Client: The target is a bacterial bAvd-like domain-containing protein: MCAKVYPHQNFYAKSKQTAHDTPLFRATYKLYLAWYRHCQIIPKKDRFAIGQKTENLLLEIMTLVVAAYHTKDASRKREILFQINLKSESVKILFRLAKDVRAIEQQHYIDYESRLQEIGKMIGGWIRQTQSSSIG

The starting nanobody is: QVQLVESGGGMVQPGGSLRLSCAASGFTFSKADMSWVRRAPGKGPEWVSDILSFLSSAYYADSVKGRFTISRDNAKNTLYLQMNSLKPEDTALYYCVKEEFELFSILSSWGQGTQVTVSS

In silico complex, binder last:
């Protein structure tokens, strides 16, 4: 018995598509939720340093995704996407640091890295889309 | 190919309990975030619960908080929904759902659903 595959459905809003319906926003949102819950169980000293900085970067990325979604000018959208990419790279560094100082376990780091790799693909795809559509 | 098979539905009286199961295959279950979604007669789909692959972090719709518990067994590739204190408004077809992220879209894979009927 095979599962049926459907495009994403917003179960709470059946109106027009929003920035929250993009895979980049959803993937980042889920990463934030995972990190938020994880921070409740890491050492207090790491929570107020690596933990808080990582959380803030993920929130900034989500805000910038909303800004990019609503930006029509391809050049300005691409600038926002570059900022998103830079912040995503900073999150990668912070996850590695969290592993290296043993604030998180190796298996948790591997999961976070995997999620960030998929996010990176989405950022890159979006940047390429703005480049191919900038000349009419 | 993603396959999701729900089971464990049935008829119960108000206040009763049921445990739903979803057998999953065709993907790495331990790395997937999973959801339960229900569809009551004549209504659109309603999100019930999510469980993330990481730490098995669980989230619930307000209407089921405190009564339903989502869980997973990665060794058995199985998702569960323990439903306690069932009410007539919980009557619905319950689906196991997996989201898949493409570059520009999100796809949802759904099972066939298992019927839960709560009536006196």
């Amino acid at each position: 018995m095979c599962a049926k595959v459907y495009p994403h459905q917003n179960f709470y809003a059946k109106s027009k598509q929003t920035a929250h319906d993009t895979p980049l926003f959803r993937a980042t949102y889920k990463l934030y939720l995972a990190w938020y819950r994880h921070c409740q169980i890491i050492p207090k000293k790491d929570r107020f340093a690596i933990g808080q900085k990582t959380e803030n970067l993920l929130l900034e990325i989500m805000t910038l995704v909303v800004a990019a979604y609503h930006t029509k000018d391809a050049s300005r959208k691409r600038e926002i996407l570059f900022q998103i990419n830079l912040k995503s790279e900073s999150v990668k560094i912070l996850f590695r640091l969290a592993k290296d100082v043993r604030a998180i376990e190796q298996q948790h780091y591997i999961d976070y890295e995997s999620r960030l790799q998929e996010i990176g693909k989405m950022i890159g795809g979006w940047i390429r889309q703005t480049q191919s559509s900038s000349i009419g | 190919q993603v396959q999701l098979v729900e089971s464990g539905g049935g008829m119960v009286q108000p206040g009763g309990s049921l445990r739903l199961s979803c057998a999953a295959s065709g993907f790495t279950f331990s790395k997937a975030d999973m959801s339960w979604v229900r569809r009551a007669p004549g209504k659109g789909p309603e999100w019930v619960s999510d469980i993330l692959s990481f730490l098995s972090s669980a989230y619930y719709a307000d209407s089921v908080k405190g009564r339903f518990t989502i869980s997973r067994d990665n060794a058995k590739n199985t998702l569960y929904l323990q439903m306690n204190s069932l009410k007539p408004e919980d009557t619905a077809l319950y689906y196991c759902v997996k989201e898949e992220f493409e570059l520009f879209s999100i796809l949802s894979s759904w099972g066939q659903g298992t019927q839960v009927t709560v009536s006196s």

Consultant: All structures and binding effects here are computed predictions, not measurements.

Client: The first step is F101L in the binder's CDR3, numbering sequentially along each chain. Phe101 rests against the target's Arg26, Ala27, Lys30 and Met122. Could you tell me how binding shifts, if at all?

Consultant: Predicted binding shifts upward, and this becomes the working design. Leu101 holds on to Arg26, Ala27 and Met122 but leaves Lys30, which the binder's Leu52 now touches in place of Leu33. The binder's Leu55 and Ser57 also lose touch with target Ile41 and Arg37, respectively. The smaller leucine may fit more easily between these helical residues while keeping the spot hydrophobic.

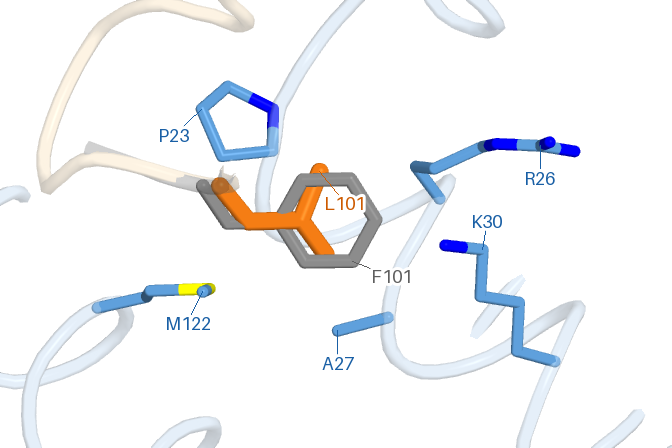
F101L beside target Arg26, Ala27, Lys30 and Met122, with the old side chain gray, the new one orange and the target's residues blue. In every panel, a dashed line is a polar contact in that particular model; the description keeps to bonds found in a majority of the models.

Client: Ile106 in CDR3 lies against the target's His8, Asp21, Thr22, Pro23 and Arg26, and shares a backbone hydrogen bond with His8. Evaluate I106T: better binder, worse binder, or equivalent?

Consultant: A far worse binder, by the prediction. The variant has no reliable placement on the target, so its contacts are unknown. Threonine is branched like isoleucine but shorter and polar, and probably cannot cover the same broad patch.

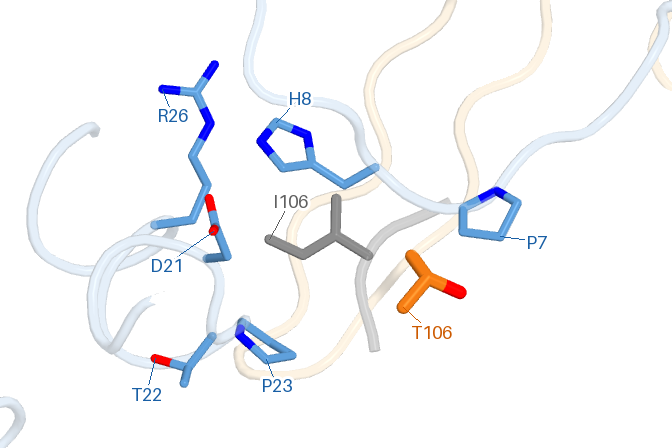
I106T overlaid on the working design's pose, near target His8, Asp21, Thr22, Pro23 and Arg26.

Client: Ala58 in CDR2 hydrogen-bonds through its backbone to the target's Arg37. Would you keep A58T or drop it?

Consultant: Either way; modelled binding hardly moves, so alanine stays. Thr58 makes the same bond to Arg37. Since that bond uses the binder's main chain, the extra side-chain atoms may have little to add.

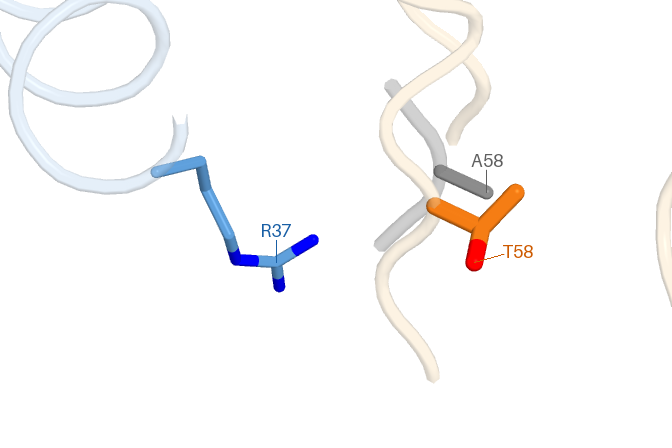
A58T beside target Arg37.

Client: Leu103 in CDR3 contacts the target's Lys121 and Gly125. True or false: L103M strengthens predicted binding.

Consultant: False; predicted binding is essentially unchanged, and leucine remains. Met103 touches Gly125 but no longer Lys121, and the binder's Gln112 parts from target Met1. Both side chains are nonpolar and similar in size, so either seems adequate on this stretch of helix.

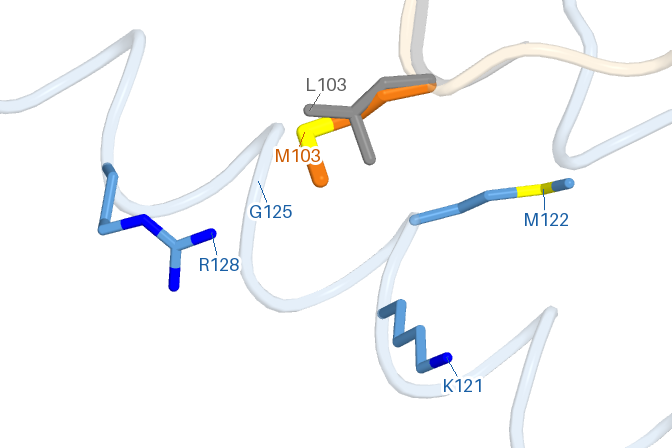
L103M with target Lys121, Met122, Gly125 and Arg128.

Client: L101D replaces the binder's leucine that sits against target Arg26, Ala27 and Met122. Relative to the working design, is the variant tighter or looser?

Consultant: It is predicted to be much looser, with no dependable bound arrangement. An acid near Arg26 might look attractive, but aspartate is costly to strip of water and offers little to Ala27 and Met122. The binder's Glu99 also pairs with Arg26 already, so another negative charge may be unwelcome.

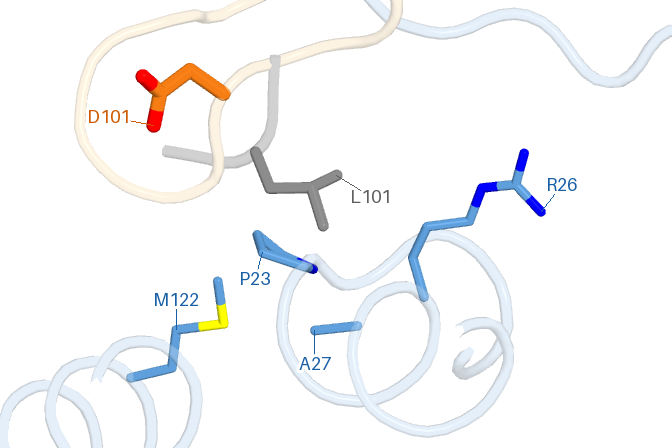
L101D overlaid on the working design's pose, among target Pro23, Arg26, Ala27 and Met122.

Client: L101N puts a neutral amide in place of that leucine, by the same Arg26, Ala27 and Met122. How does binding shift, if at all?

Consultant: Sharply downward in the prediction, and the complex is too uncertain to read contacts from. Asparagine has roughly leucine's outline and no charge, which suggests that charge alone does not explain the aspartate result. Losing nonpolar surface is a likely cost in both.

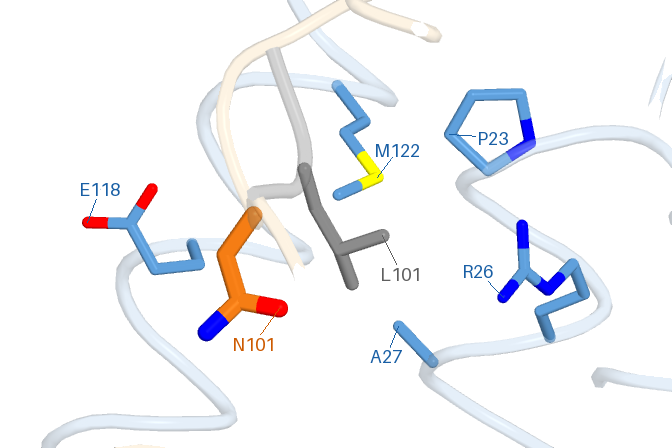
L101N with target Pro23, Arg26, Ala27, Glu118 and Met122.

Client: Ser105 in CDR3 only grazes the target's Pro23. Is S105F better, worse or equivalent?

Consultant: Equivalent, as computed, so serine is retained. For all its bulk, Phe105 also just brushes Pro23. A large hydrophobic side chain presumably earns nothing where it finds so little target surface to cover.

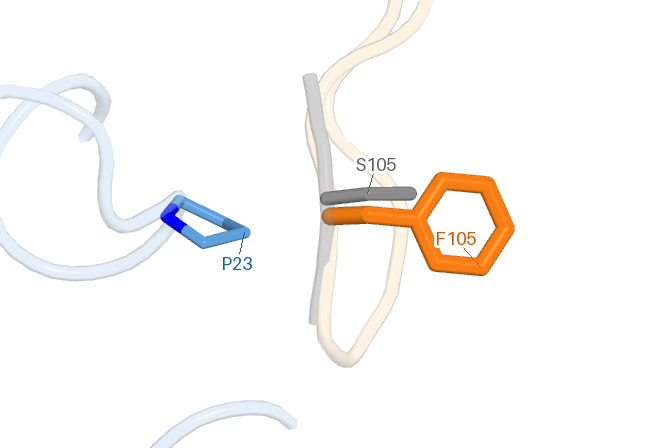
S105F near target Pro23.

Client: S105G removes that serine's side chain, at the same glancing contact with Pro23. Keep it or drop it?

Consultant: Drop it; predicted binding suffers badly, and no trustworthy complex emerges. So faint a contact does not explain the loss. Glycine allows many more backbone conformations than serine or phenylalanine, so it may loosen the loop that presents the binder's Phe104 and Ile106.

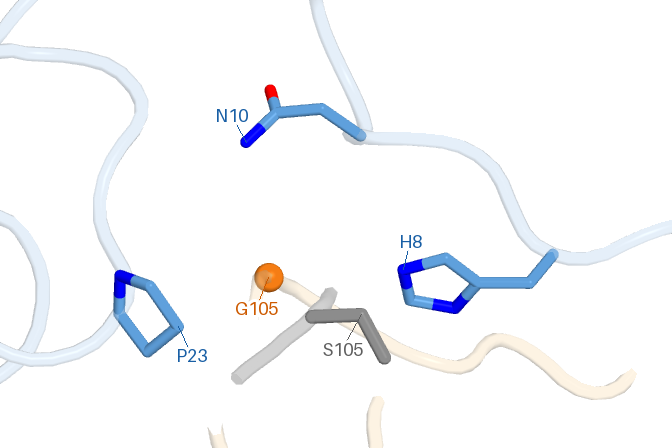
S105G with target His8, Asn10 and Pro23.

Client: Ser109 in CDR3 skims the target's Ala3, Lys4 and Val5. True or false: S109M strengthens predicted binding.

Consultant: False; binding is expected to stay about level, and the change is not carried forward. Met109 meets those residues just as lightly, while the bond from binder Ala58 to target Arg37 disappears. The longer side chain apparently finds nowhere to settle near the target's N-terminus.

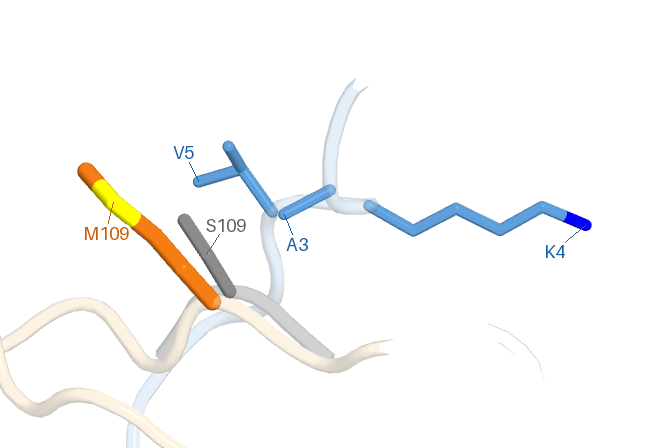
S109M alongside target Ala3, Lys4 and Val5.

Client: With L101T, threonine takes the binder position where leucine meets Arg26, Ala27 and Met122. Tighter or looser than the working design?

Consultant: Far looser, according to the prediction, which cannot place the binder with any certainty. Threonine is shorter, carries a hydroxyl and branches right next to the backbone. Any of these could spoil the fit, and this step cannot separate them.

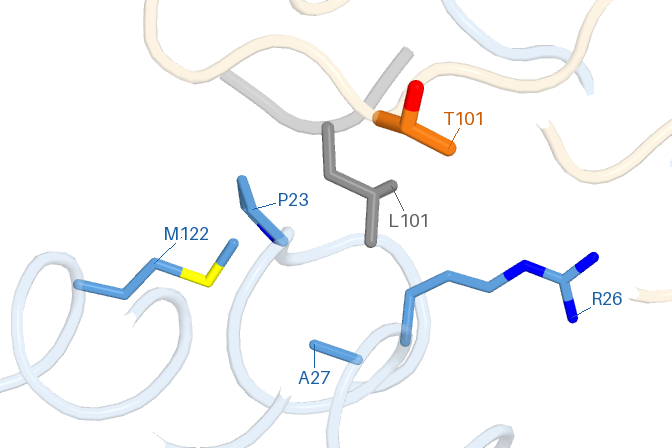
L101T overlaid on the working design's pose, near target Pro23, Arg26, Ala27 and Met122.

Client: Asp33 in CDR1 forms salt bridges with the target's Lys30 and Arg115. Which way does binding move with D33S, if it moves?

Consultant: Computed binding falls steeply, leaving no credible pose to inspect. Serine can hydrogen-bond but has no charge to offer these basic residues. Aspartate probably anchors the binder by drawing on both at once.

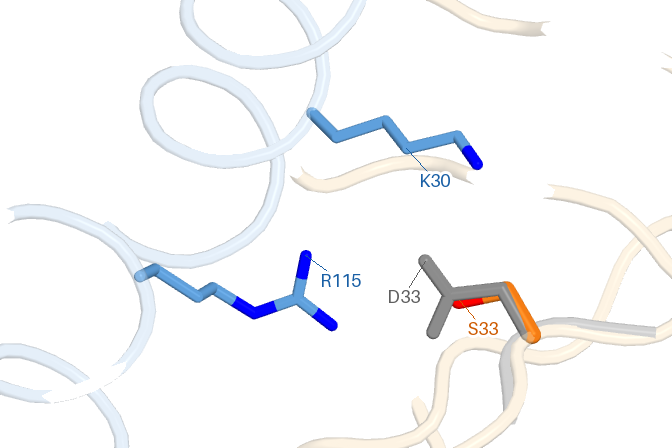
D33S overlaid on the working design's pose, with target Lys30 and Arg115.

Client: Phe54 in CDR2 nestles among the target's Ala34, His108, Asp111 and Tyr112. Evaluate F54Y: better, worse or equivalent?

Consultant: A much worse binder in the prediction, with no well-defined docking position. Tyrosine adds only a hydroxyl at the tip of the ring. My inference is that this site between helices lacks either room for the extra length or a suitably placed partner for the polar group.

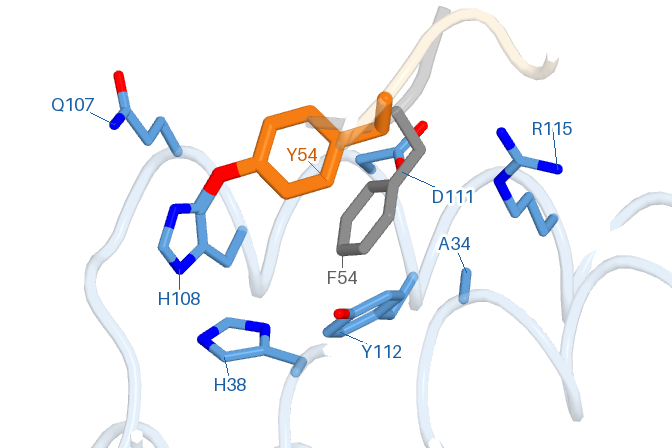
F54Y among target Ala34, His38, His108, Asp111, Tyr112 and Arg115.

Client: L101I swaps the binder's leucine, still against Arg26, Ala27 and Met122, for its isomer. Would you keep that or drop it?

Consultant: Drop it; modelled binding is far weaker, and the new contacts cannot be assigned reliably. Isoleucine matches leucine in size and is similarly hydrophobic, so shape seems to matter too. Like threonine, it branches at the beta carbon, which may crowd the loop or misdirect the side chain. Leucine and phenylalanine both branch farther out and, unlike aspartate and asparagine, are nonpolar.

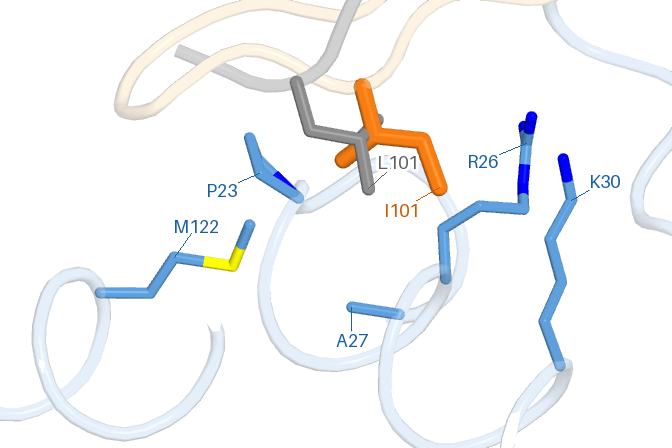
L101I with target Pro23, Arg26, Ala27, Lys30 and Met122.

Client: Ser108 in CDR3 makes a backbone-to-backbone hydrogen bond with the target's Tyr6. True or false: S108F strengthens predicted binding.

Consultant: True, predicted binding improves greatly, and S108F joins F101L in the working design. Phe108 leans on the target's Tyr12, and the bond to Tyr6 is gone. The binder also shifts: its Val2 and Leu4 release target Ala3, and its Phe54 trades His108 for Arg115. Burying an aromatic ring against Tyr12 may help, though the gain could equally come from the new seating.

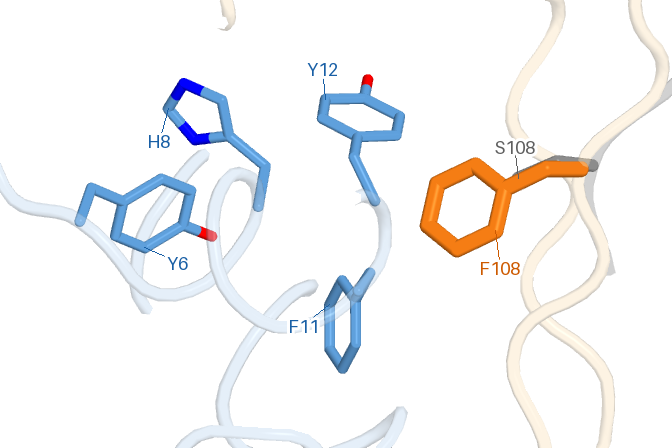
S108F with target Tyr6, His8, Phe11 and Tyr12.

Client: The binder's Phe54 now touches target Ala34, Asp111, Tyr112 and Arg115. Relative to the working design, is F54I tighter or looser?

Consultant: Tighter, as predicted, so the change is kept. Ile54 touches the same residues, while the binder repositions again and its Phe108 comes away from Tyr12. The contacts alone do not account for the gain. A compact nonpolar side chain may suit this site better than a ring, which would fit the poor result for the longer, more polar tyrosine, although that variant lacks Phe108.

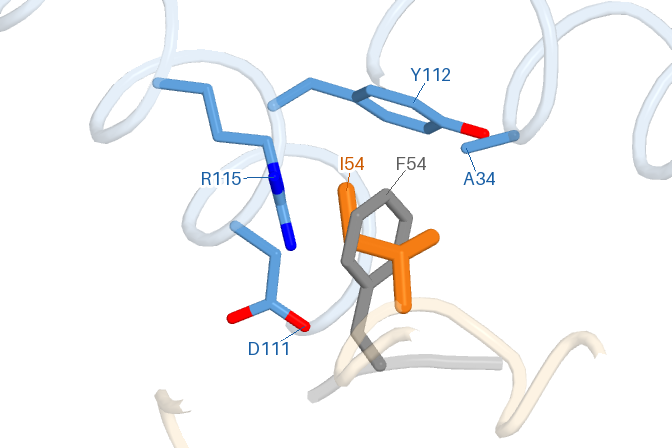
F54I among target Ala34, Asp111, Tyr112 and Arg115.

Client: Which design ranks highest overall?

Consultant: F54I/F101L/S108F, which has a confidently modelled interface and is predicted to bind far better than the start. Its sequence is: QVQLVESGGGMVQPGGSLRLSCAASGFTFSKADMSWVRRAPGKGPEWVSDILSILSSAYYADSVKGRFTISRDNAKNTLYLQMNSLKPEDTALYYCVKEELELFSILFSWGQGTQVTVSS

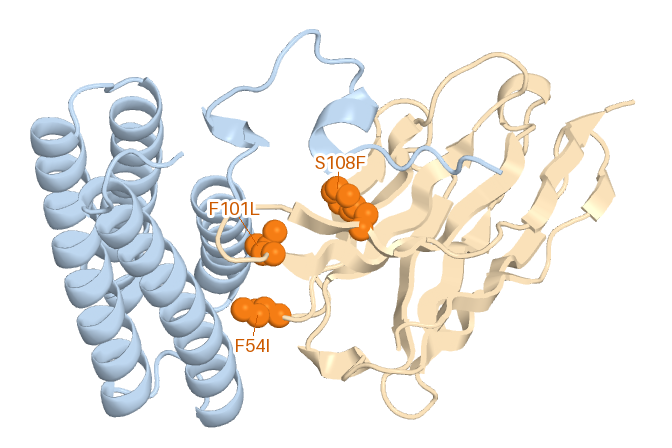
The whole complex, with the target pale blue, the binder pale orange and the side chains changed by F54I/F101L/S108F as orange spheres.

Client: What does this target want from a binder?

Consultant: The predictions favor acids facing the basic residues on its helices, with closely fitted hydrophobic side chains around them. The binder's Asp33 pairs with target Lys30 and Arg115. Its Glu99 pairs with Arg26 and Lys30, and its Asp50 with Arg26, though no step tests those acids.

Among the binder's nonpolar positions, they favor leucine at 101 against Arg26, Ala27 and Met122, isoleucine at 54 by Ala34 and Tyr112, and isoleucine at 106 over Thr22, Pro23 and Arg26. Phenylalanine is strongly preferred to serine at 108, but the reason is uncertain because its Tyr12 contact does not persist.

Threonine at 58, methionine at 103 or 109, and phenylalanine at 105 make little predicted difference. The predictions argue against removing the charge at 33, adding a ring hydroxyl at 54, putting polar or beta-branched residues at 101, shortening 106 to threonine, or placing glycine at 105, even though that position hardly meets the target.